The target is an SH3 domain-containing protein from Pterygota.

Target sequence: MWVPTKNKKYGVAVYNWEGDTRYALPLEIGDTVQILEECEGWFRGFCIKNRSLKGIFPVSYVCIKSCRVENEGANEVVTPLEDPVVNEVTLVLREWGHIWKKLYLVSGSNQAAGVLCDGPNNEHGE

Starting minibinder sequence: MSPHARRLFRRIYRAMMRVRREPRASGGGRASRRARRAYFRAMIEFFDAVIAEVSGEDAEYLRMIMRRQAAKLQ

Co-folded model of the target and the binder:
Amino acid sequence: MWVPTKNKKYGVAVYNWEGDTRYALPLEIGDTVQILEECEGWFRGFCIKNRSLKGIFPVSYVCIKSCRVENEGANEVVTPLEDPVVNEVTLVLREWGHIWKKLYLVSGSNQAAGVLCDGPNNEHGE
Amino acid sequence: MSPHARRLFRRIYRAMMRVRREPRASGGGRASRRARRAYFRAMIEFFDAVIAEVSGEDAEYLRMIMRRQAAKLQ
């Protein structure tokens, strides 16, 4: 059963996840999301930068973070309260995740399920 | 990010490329195990250095990312 949040709740993605269903919300490390509902290991919400697309994602793929909210309403801006170095690191790690995906796809013959950037572990194994 | 942390980050990238060249499906030889251990060490050193520069929620956030990166190698 999905339980709505009582107050506005925000998280920041800790994992690059493409999602595996049309109900899934794709995540990239550093994405700020608003969490609307939860159900046994899952959140439902949207990325602040794309409010029209809602989806589900594992609770472990985001870290709940305090955010600064400005200009409530139509011009609302939500920014995580974080040291600038954290933002710098997450931007590089997002690029790192895409590099892994490119390198894995170039190998071509690897058919390991669960690409490394697709949620919990798939060792490349082949 | 400090110059030291940047150098540590570049080591992670180089180690990751080395892990890529030594695929686990090749039987997990000594070179492959060494490459994976080197990547794990470099990752830990980098995150420890950056975590030491931040506090509270930021430290926990970075630890969660580190756990996800480590799990990718398991």

All structures and binding effects described here were computed, not measured.

The first design combined Met16Gln and Lys72His, which together had no clear effect on predicted binding. In the binder's first helix, Met16 had rested against target Trp96 and Trp100, whereas the more polar glutamine lay against target Ile99. In the third helix, His72 kept the lysine's contact with target Tyr15 and added a hydrogen bond to it, but lost target Leu116. The binder shifted, with gains and losses elsewhere that may have offset each other. The starting sequence remained the reference, the best design so far and the basis for the next.

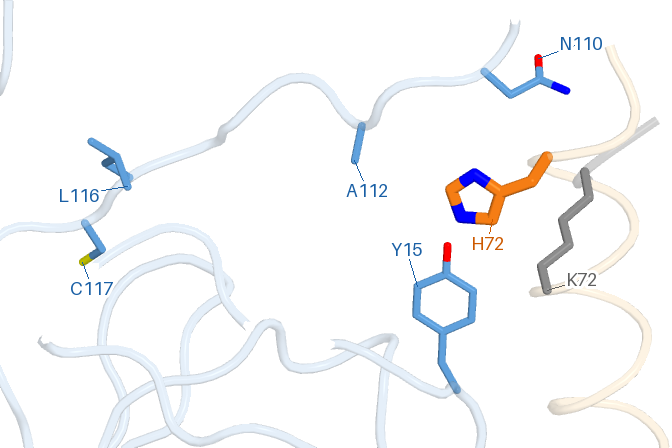
Lys72His, with the old side chain in gray, the new one in orange and target residues, including Tyr15 and Leu116, in blue. Dashes in these pictures mark polar contacts in a single prediction; only those that persist from model to model count as bonds in the text.

With Arg20Phe, the binder was predicted to grip the target about as well as the reference did. This first-helix arginine had lain against target Trp100 and Leu103, hydrogen bonding to the Leu103 backbone and to target Ser107. Phenylalanine could not form those bonds, but it kept both nonpolar neighbors and added target Ile99. Hydrophobic contact may have compensated for the lost polar interactions. The substitution was not kept.

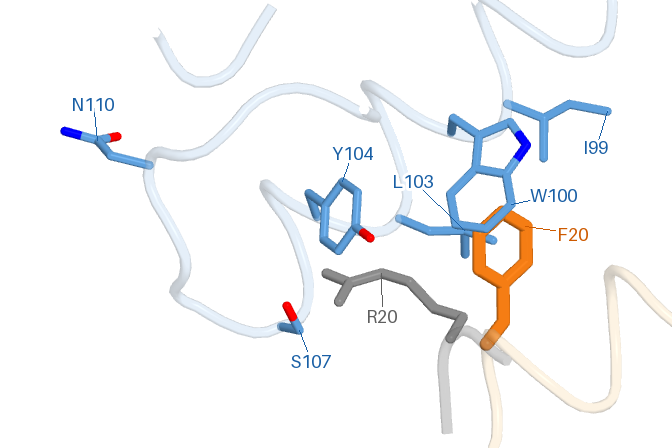
Arg20Phe beside target Ile99, Trp100, Leu103 and Ser107.

The variant carrying Ile65Leu and Arg68Ser outperformed the reference in modelled binding. Both positions lay in the third helix. Leu65, which branches farther from the backbone than isoleucine, retained target Val14 and Leu93 and also reached Ile29. Ser68 gave up the arginine's hydrogen bonds to target Ser60 and bonded instead to the backbone of target Val14, while staying against Tyr15. As the binder moved, its Tyr61 exchanged hydrogen bonds to the target backbone for a bond to target Thr90. The helix may have fitted more snugly, though neither substitution could be credited alone. Both entered the new reference.

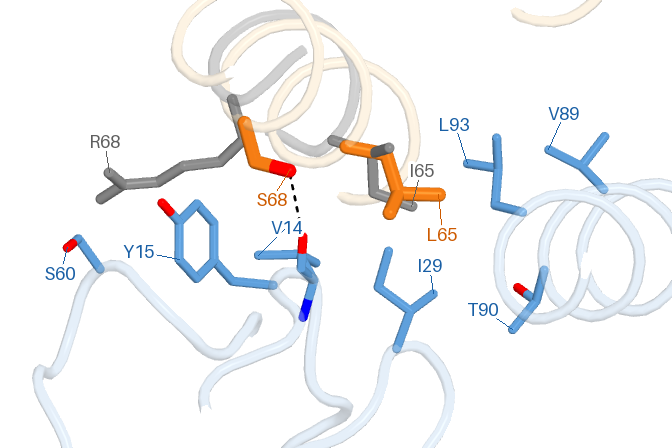
Ile65Leu and Arg68Ser among target Val14, Tyr15, Ile29, Ser60 and Leu93.

Calculations indicated that Tyr61Ile with Lys72Ala was neutral toward complex formation. At binder position 61, isoleucine held on to target Cys63, Lys65 and Val86 but lost Val12, Val14 and the hydrogen bond to Thr90. Binder Lys72 had only grazed the target, as did its replacement. The binder shifted and its Glu57 gained a salt bridge to target Lys65, possibly making up for the missing ring. The reference was unchanged.

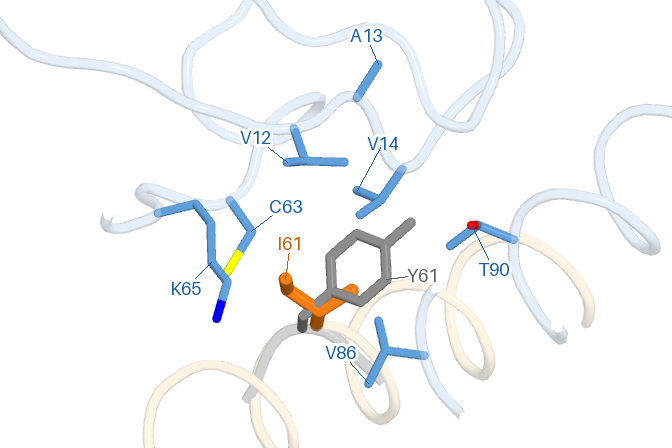
Tyr61Ile with target Val12, Val14, Cys63, Lys65, Val86 and Thr90.

The Asp58Glu variant's computed affinity was lower than that of the reference. Asp58, early in the third helix, had formed a salt bridge with target Lys65 and a hydrogen bond to the backbone of target Asp83. Glutamate preserved the hydrogen bond but lost the salt bridge, and its negative charge now lay near target Asp83 rather than Glu82. The extra methylene probably carried the carboxylate away from its positive partner in an otherwise acidic patch. Asp58 was retained.

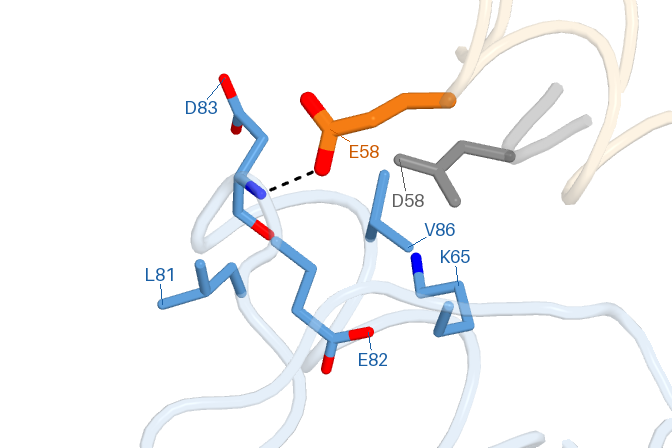
Asp58Glu near target Lys65, Glu82, Asp83 and Val86.

Glu53Leu had no appreciable effect on predicted binding. Neither side chain at this second-helix position made a lasting contact with the target, so the added hydrophobic surface presumably had nothing to bury itself against. Binder Tyr39 lost its contact with target Trp100 at no evident cost, and the design was set aside.

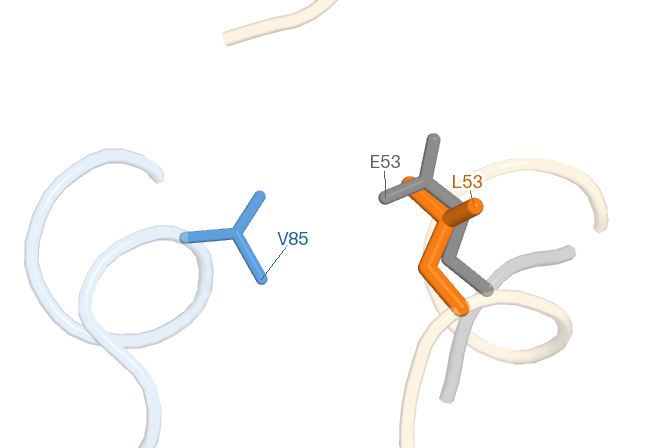
Glu53Leu shown with target Val85.

With Met1Leu, the binder was expected to grip the target less well. The N-terminal methionine had leaned on target Glu88. Leucine did the same and added a hydrogen bond to it through the binder's backbone, so the contacts did not explain the decline. Met1 stayed.

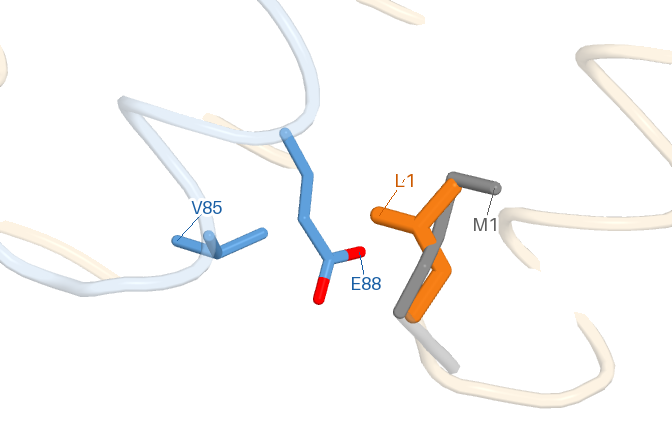
Met1Leu next to target Val85 and Glu88.

The Ile12Phe variant far outperformed the reference in predicted binding. In the first helix, Ile12 had touched target Trp96, whereas the larger phenylalanine reached target Leu93 and the binder settled differently. Along the same helix, Arg6 gained a salt bridge to target Glu88, Phe9 also met that glutamate, and Tyr13 met target Val92. The benefit may therefore have come from reseating the helix as much as from the ring itself. This design became the reference.

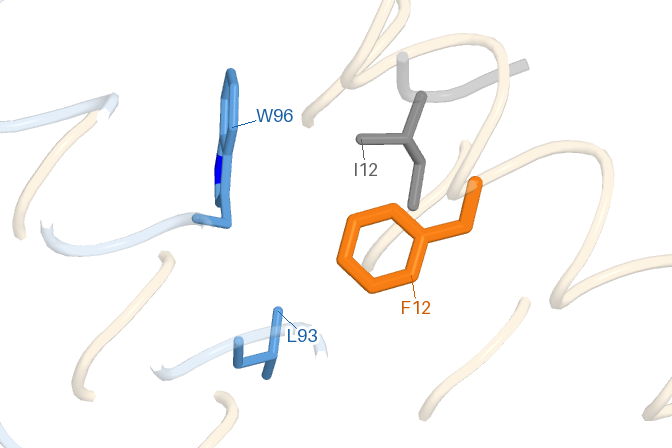
Ile12Phe alongside target Leu93 and Trp96.

According to the calculations, Gln69Phe disfavored complex formation. The third-helix glutamine had contacted target Leu93, and phenylalanine added target Ile29. However, the binder moved, and its Phe9, Phe12 and Tyr13 lost their respective contacts with target Glu88, Leu93 and Val92. Although other contacts formed, the new ring may have competed with binder Phe12 for room, so that a local gain disturbed the wider fit. Gln69 was kept.

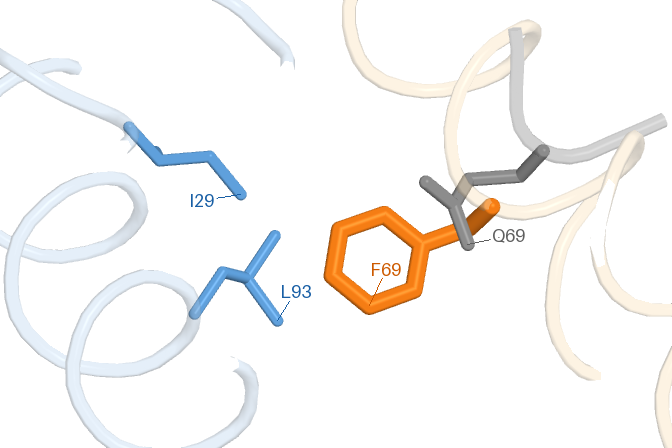
Gln69Phe with target Ile29 and Leu93, the old binder overlaid on the new pose.

The Phe47Met variant's modelled affinity appeared lower than that of the reference. From the binder's second helix, Phe47 had spanned target Val89 and Leu93, but methionine reached only Val89. The first helix also lost contacts, including the salt bridge from binder Arg6 to target Glu88. A broad, rigid ring may have braced this arrangement better than a slender, flexible chain. Phe47 remained.

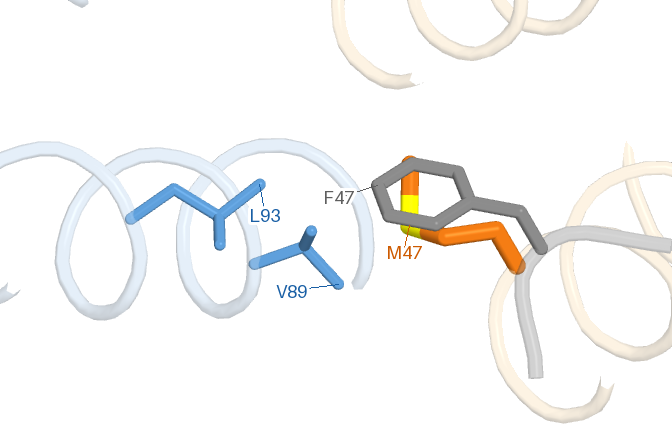
Phe47Met beside target Val89 and Leu93.

Arg36Val and Glu60Leu together left predicted binding essentially unchanged. In the second helix, Arg36 had made no stable contact, and valine only brushed target Tyr104. In the third, Leu60 rested on target Cys63, which the glutamate had scarcely reached. These contacts were perhaps too peripheral to matter, and neither substitution was carried forward.

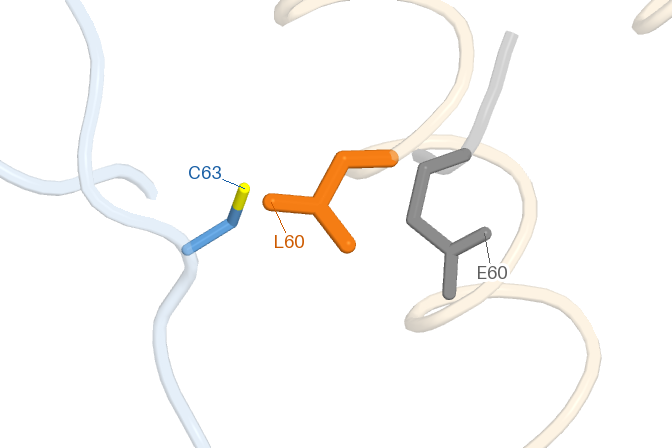
Glu60Leu next to target Cys63.

With Tyr61Leu, the binder was predicted to hold the target about as firmly as before. Leucine preserved the tyrosine's contacts with target Val12, Val14, Cys63 and Val86 and added Lys65, but could not hydrogen bond to target Thr90. Among other adjustments, binder Glu57 formed a salt bridge with target Lys65, as it had in the design containing Ile61. The position seemed to require neither a ring nor a hydroxyl when a sizable nonpolar side chain remained. The reference kept Tyr61.

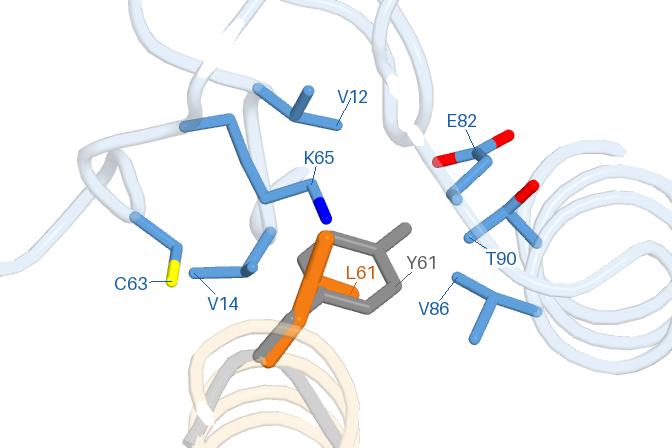
Tyr61Leu amid target Val12, Val14, Cys63, Lys65, Val86 and Thr90.

The Arg24Glu variant's computed binding paralleled that of the reference. The first-helix arginine had no persistent partner on the target, while glutamate lay against target Tyr104. Neither formed a salt bridge across the interface, which may explain why reversing the charge mattered so little. Arg24 stayed.

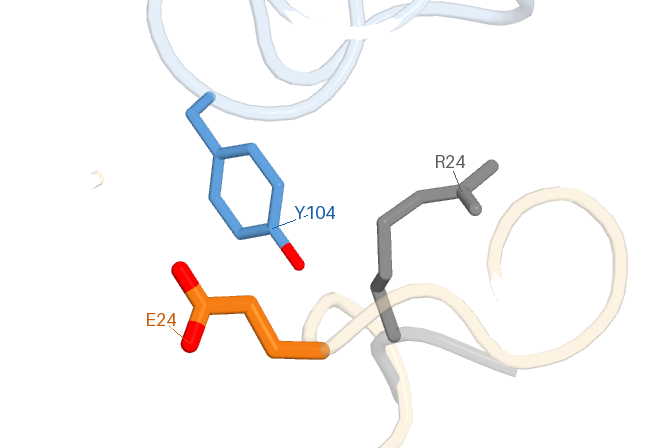
Arg24Glu with target Tyr104, the old binder overlaid on the new pose.

Calculations indicated that Lys72Leu neither favored nor disfavored complex formation. Both side chains rested on target Trp100, suggesting that the lysine's hydrocarbon stretch already supplied what leucine could offer. Meanwhile, binder Phe9, Phe12 and Tyr13 traded other contacts for target Trp96 without a net benefit. The substitution was not adopted.

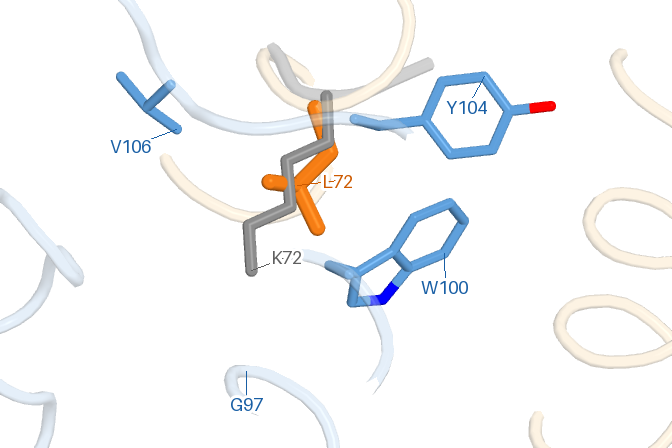
Lys72Leu near target Gly97, Trp100 and Tyr104.

For the variant combining Arg20Ile and Lys72Trp, predicted affinity seemed to match that of the reference. Binder position 20 exchanged target Trp96 and Ile99 for Trp100 and Leu103, while the large indole at position 72 covered target Trp96 and Gly97 as well as Trp100. The binder repositioned, and among other losses its Tyr39 gave up a hydrogen bond to target Trp96. These losses may have cancelled the added nonpolar contact. Neither substitution was kept.

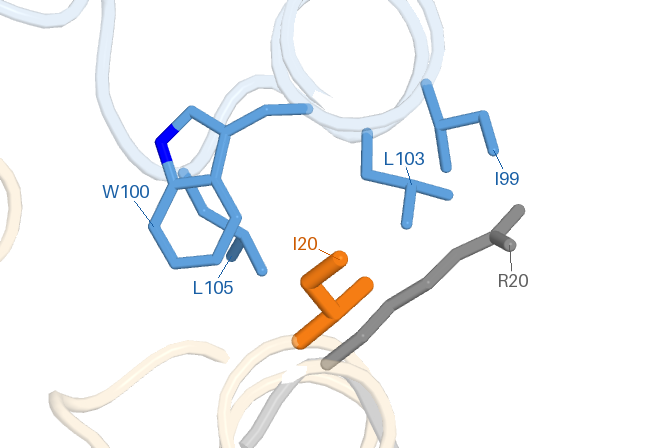
Arg20Ile with target Ile99, Trp100 and Leu103, the old binder overlaid on the new pose.

Phe9Leu improved predicted binding. In the first helix, the phenylalanine had touched target Glu88, Val89 and Val92, whereas leucine kept Val92 and reached Trp96. As the binder resettled, its Phe12 and Tyr13 left target Leu93 and Val92 and also gathered on Trp96. The smaller side chain may have let the helix sit more comfortably, although similar contacts with this tryptophan had brought no gain with Lys72Leu and so could not be the whole explanation. Leu9 entered the reference.

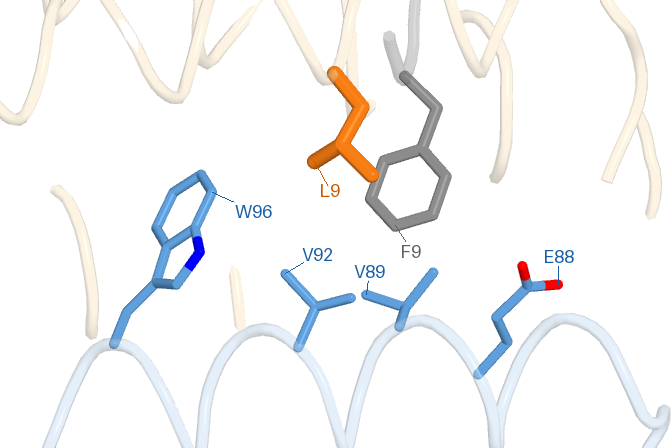
Phe9Leu among target Glu88, Val89, Val92 and Trp96.

With Pro23Ile, the binder was expected to grip the target better. The proline, late in the first helix, had made no sustained contact, while isoleucine lay against target Trp100 and Leu103. It probably extended the hydrophobic interface along the target's helix, and restoring the backbone amide hydrogen that proline lacks may also have steadied the binder. This design became the reference.

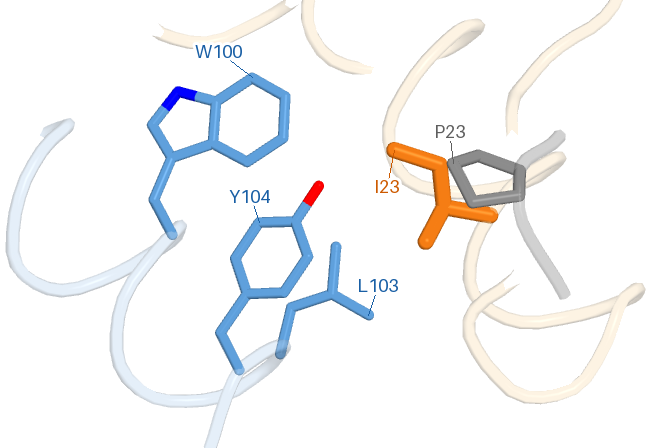
Pro23Ile beside target Trp100, Leu103 and Tyr104.

The variant carrying Phe12Ala and Asp58Asn fell far short of the reference in modelled binding. Alanine hardly reached target Trp96, on which the ring had rested. Asparagine kept the hydrogen bond to the backbone of target Asp83 but, being uncharged, lost the salt bridge to target Lys65. The binder shifted, and its Glu57 and Tyr61 also ceased to rest against that lysine. Both substitutions plausibly contributed, given the earlier results at these positions, but their shares could not be separated. Neither was retained.

The best design overall carried Phe9Leu, Ile12Phe, Pro23Ile, Ile65Leu and Arg68Ser. It was predicted to bind far better than the starting sequence, with a confidently modelled interface.

Final minibinder sequence: MSPHARRLLRRFYRAMMRVRREIRASGGGRASRRARRAYFRAMIEFFDAVIAEVSGEDAEYLRMLMRSQAAKLQ

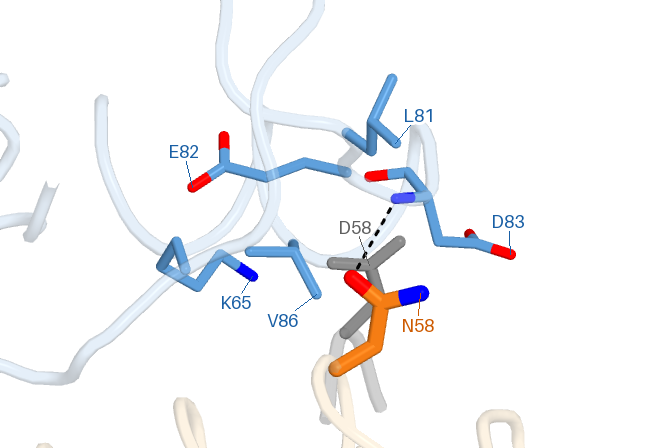
Asp58Asn near target Lys65, Glu82, Asp83 and Val86.



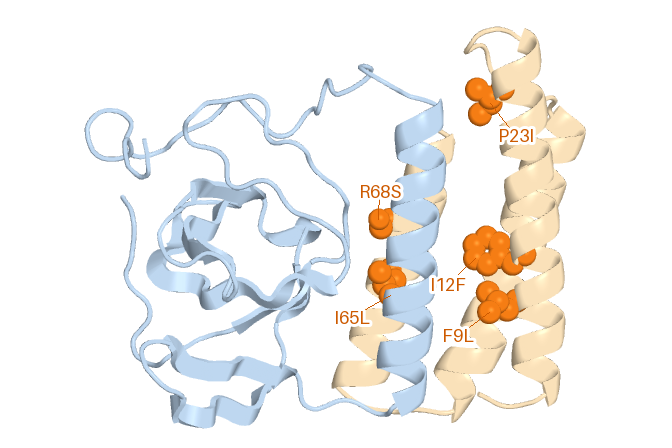
The whole final complex, with the target in pale blue, the binder in pale orange and the side chains that differ from the start as orange spheres.

Taken together, the predictions favored a binder that covered the target's hydrophobic helical face, from Val86 to Leu103, with nonpolar side chains of suitable size. On the binder's first helix, this meant leucine rather than phenylalanine at position 9, phenylalanine at 12 beside target Trp96, and isoleucine at 23 against target Trp100 and Leu103. On the second, phenylalanine was preferred to methionine at 47. On the third, the predictions favored Leu65 paired with Ser68 around target Val14, and a short, negatively charged aspartate at 58 to meet target Lys65, while position 61 accepted either tyrosine or a sizable aliphatic residue.

The calculations argued against lengthening binder Asp58, neutralizing it while shrinking Phe12, placing a bulky ring at 69, or replacing Met1 with leucine. Binder positions 20, 24, 36, 53, 60 and 72 tolerated the substitutions tried without rewarding them, so added hydrophobic surface alone was not enough to improve predicted binding.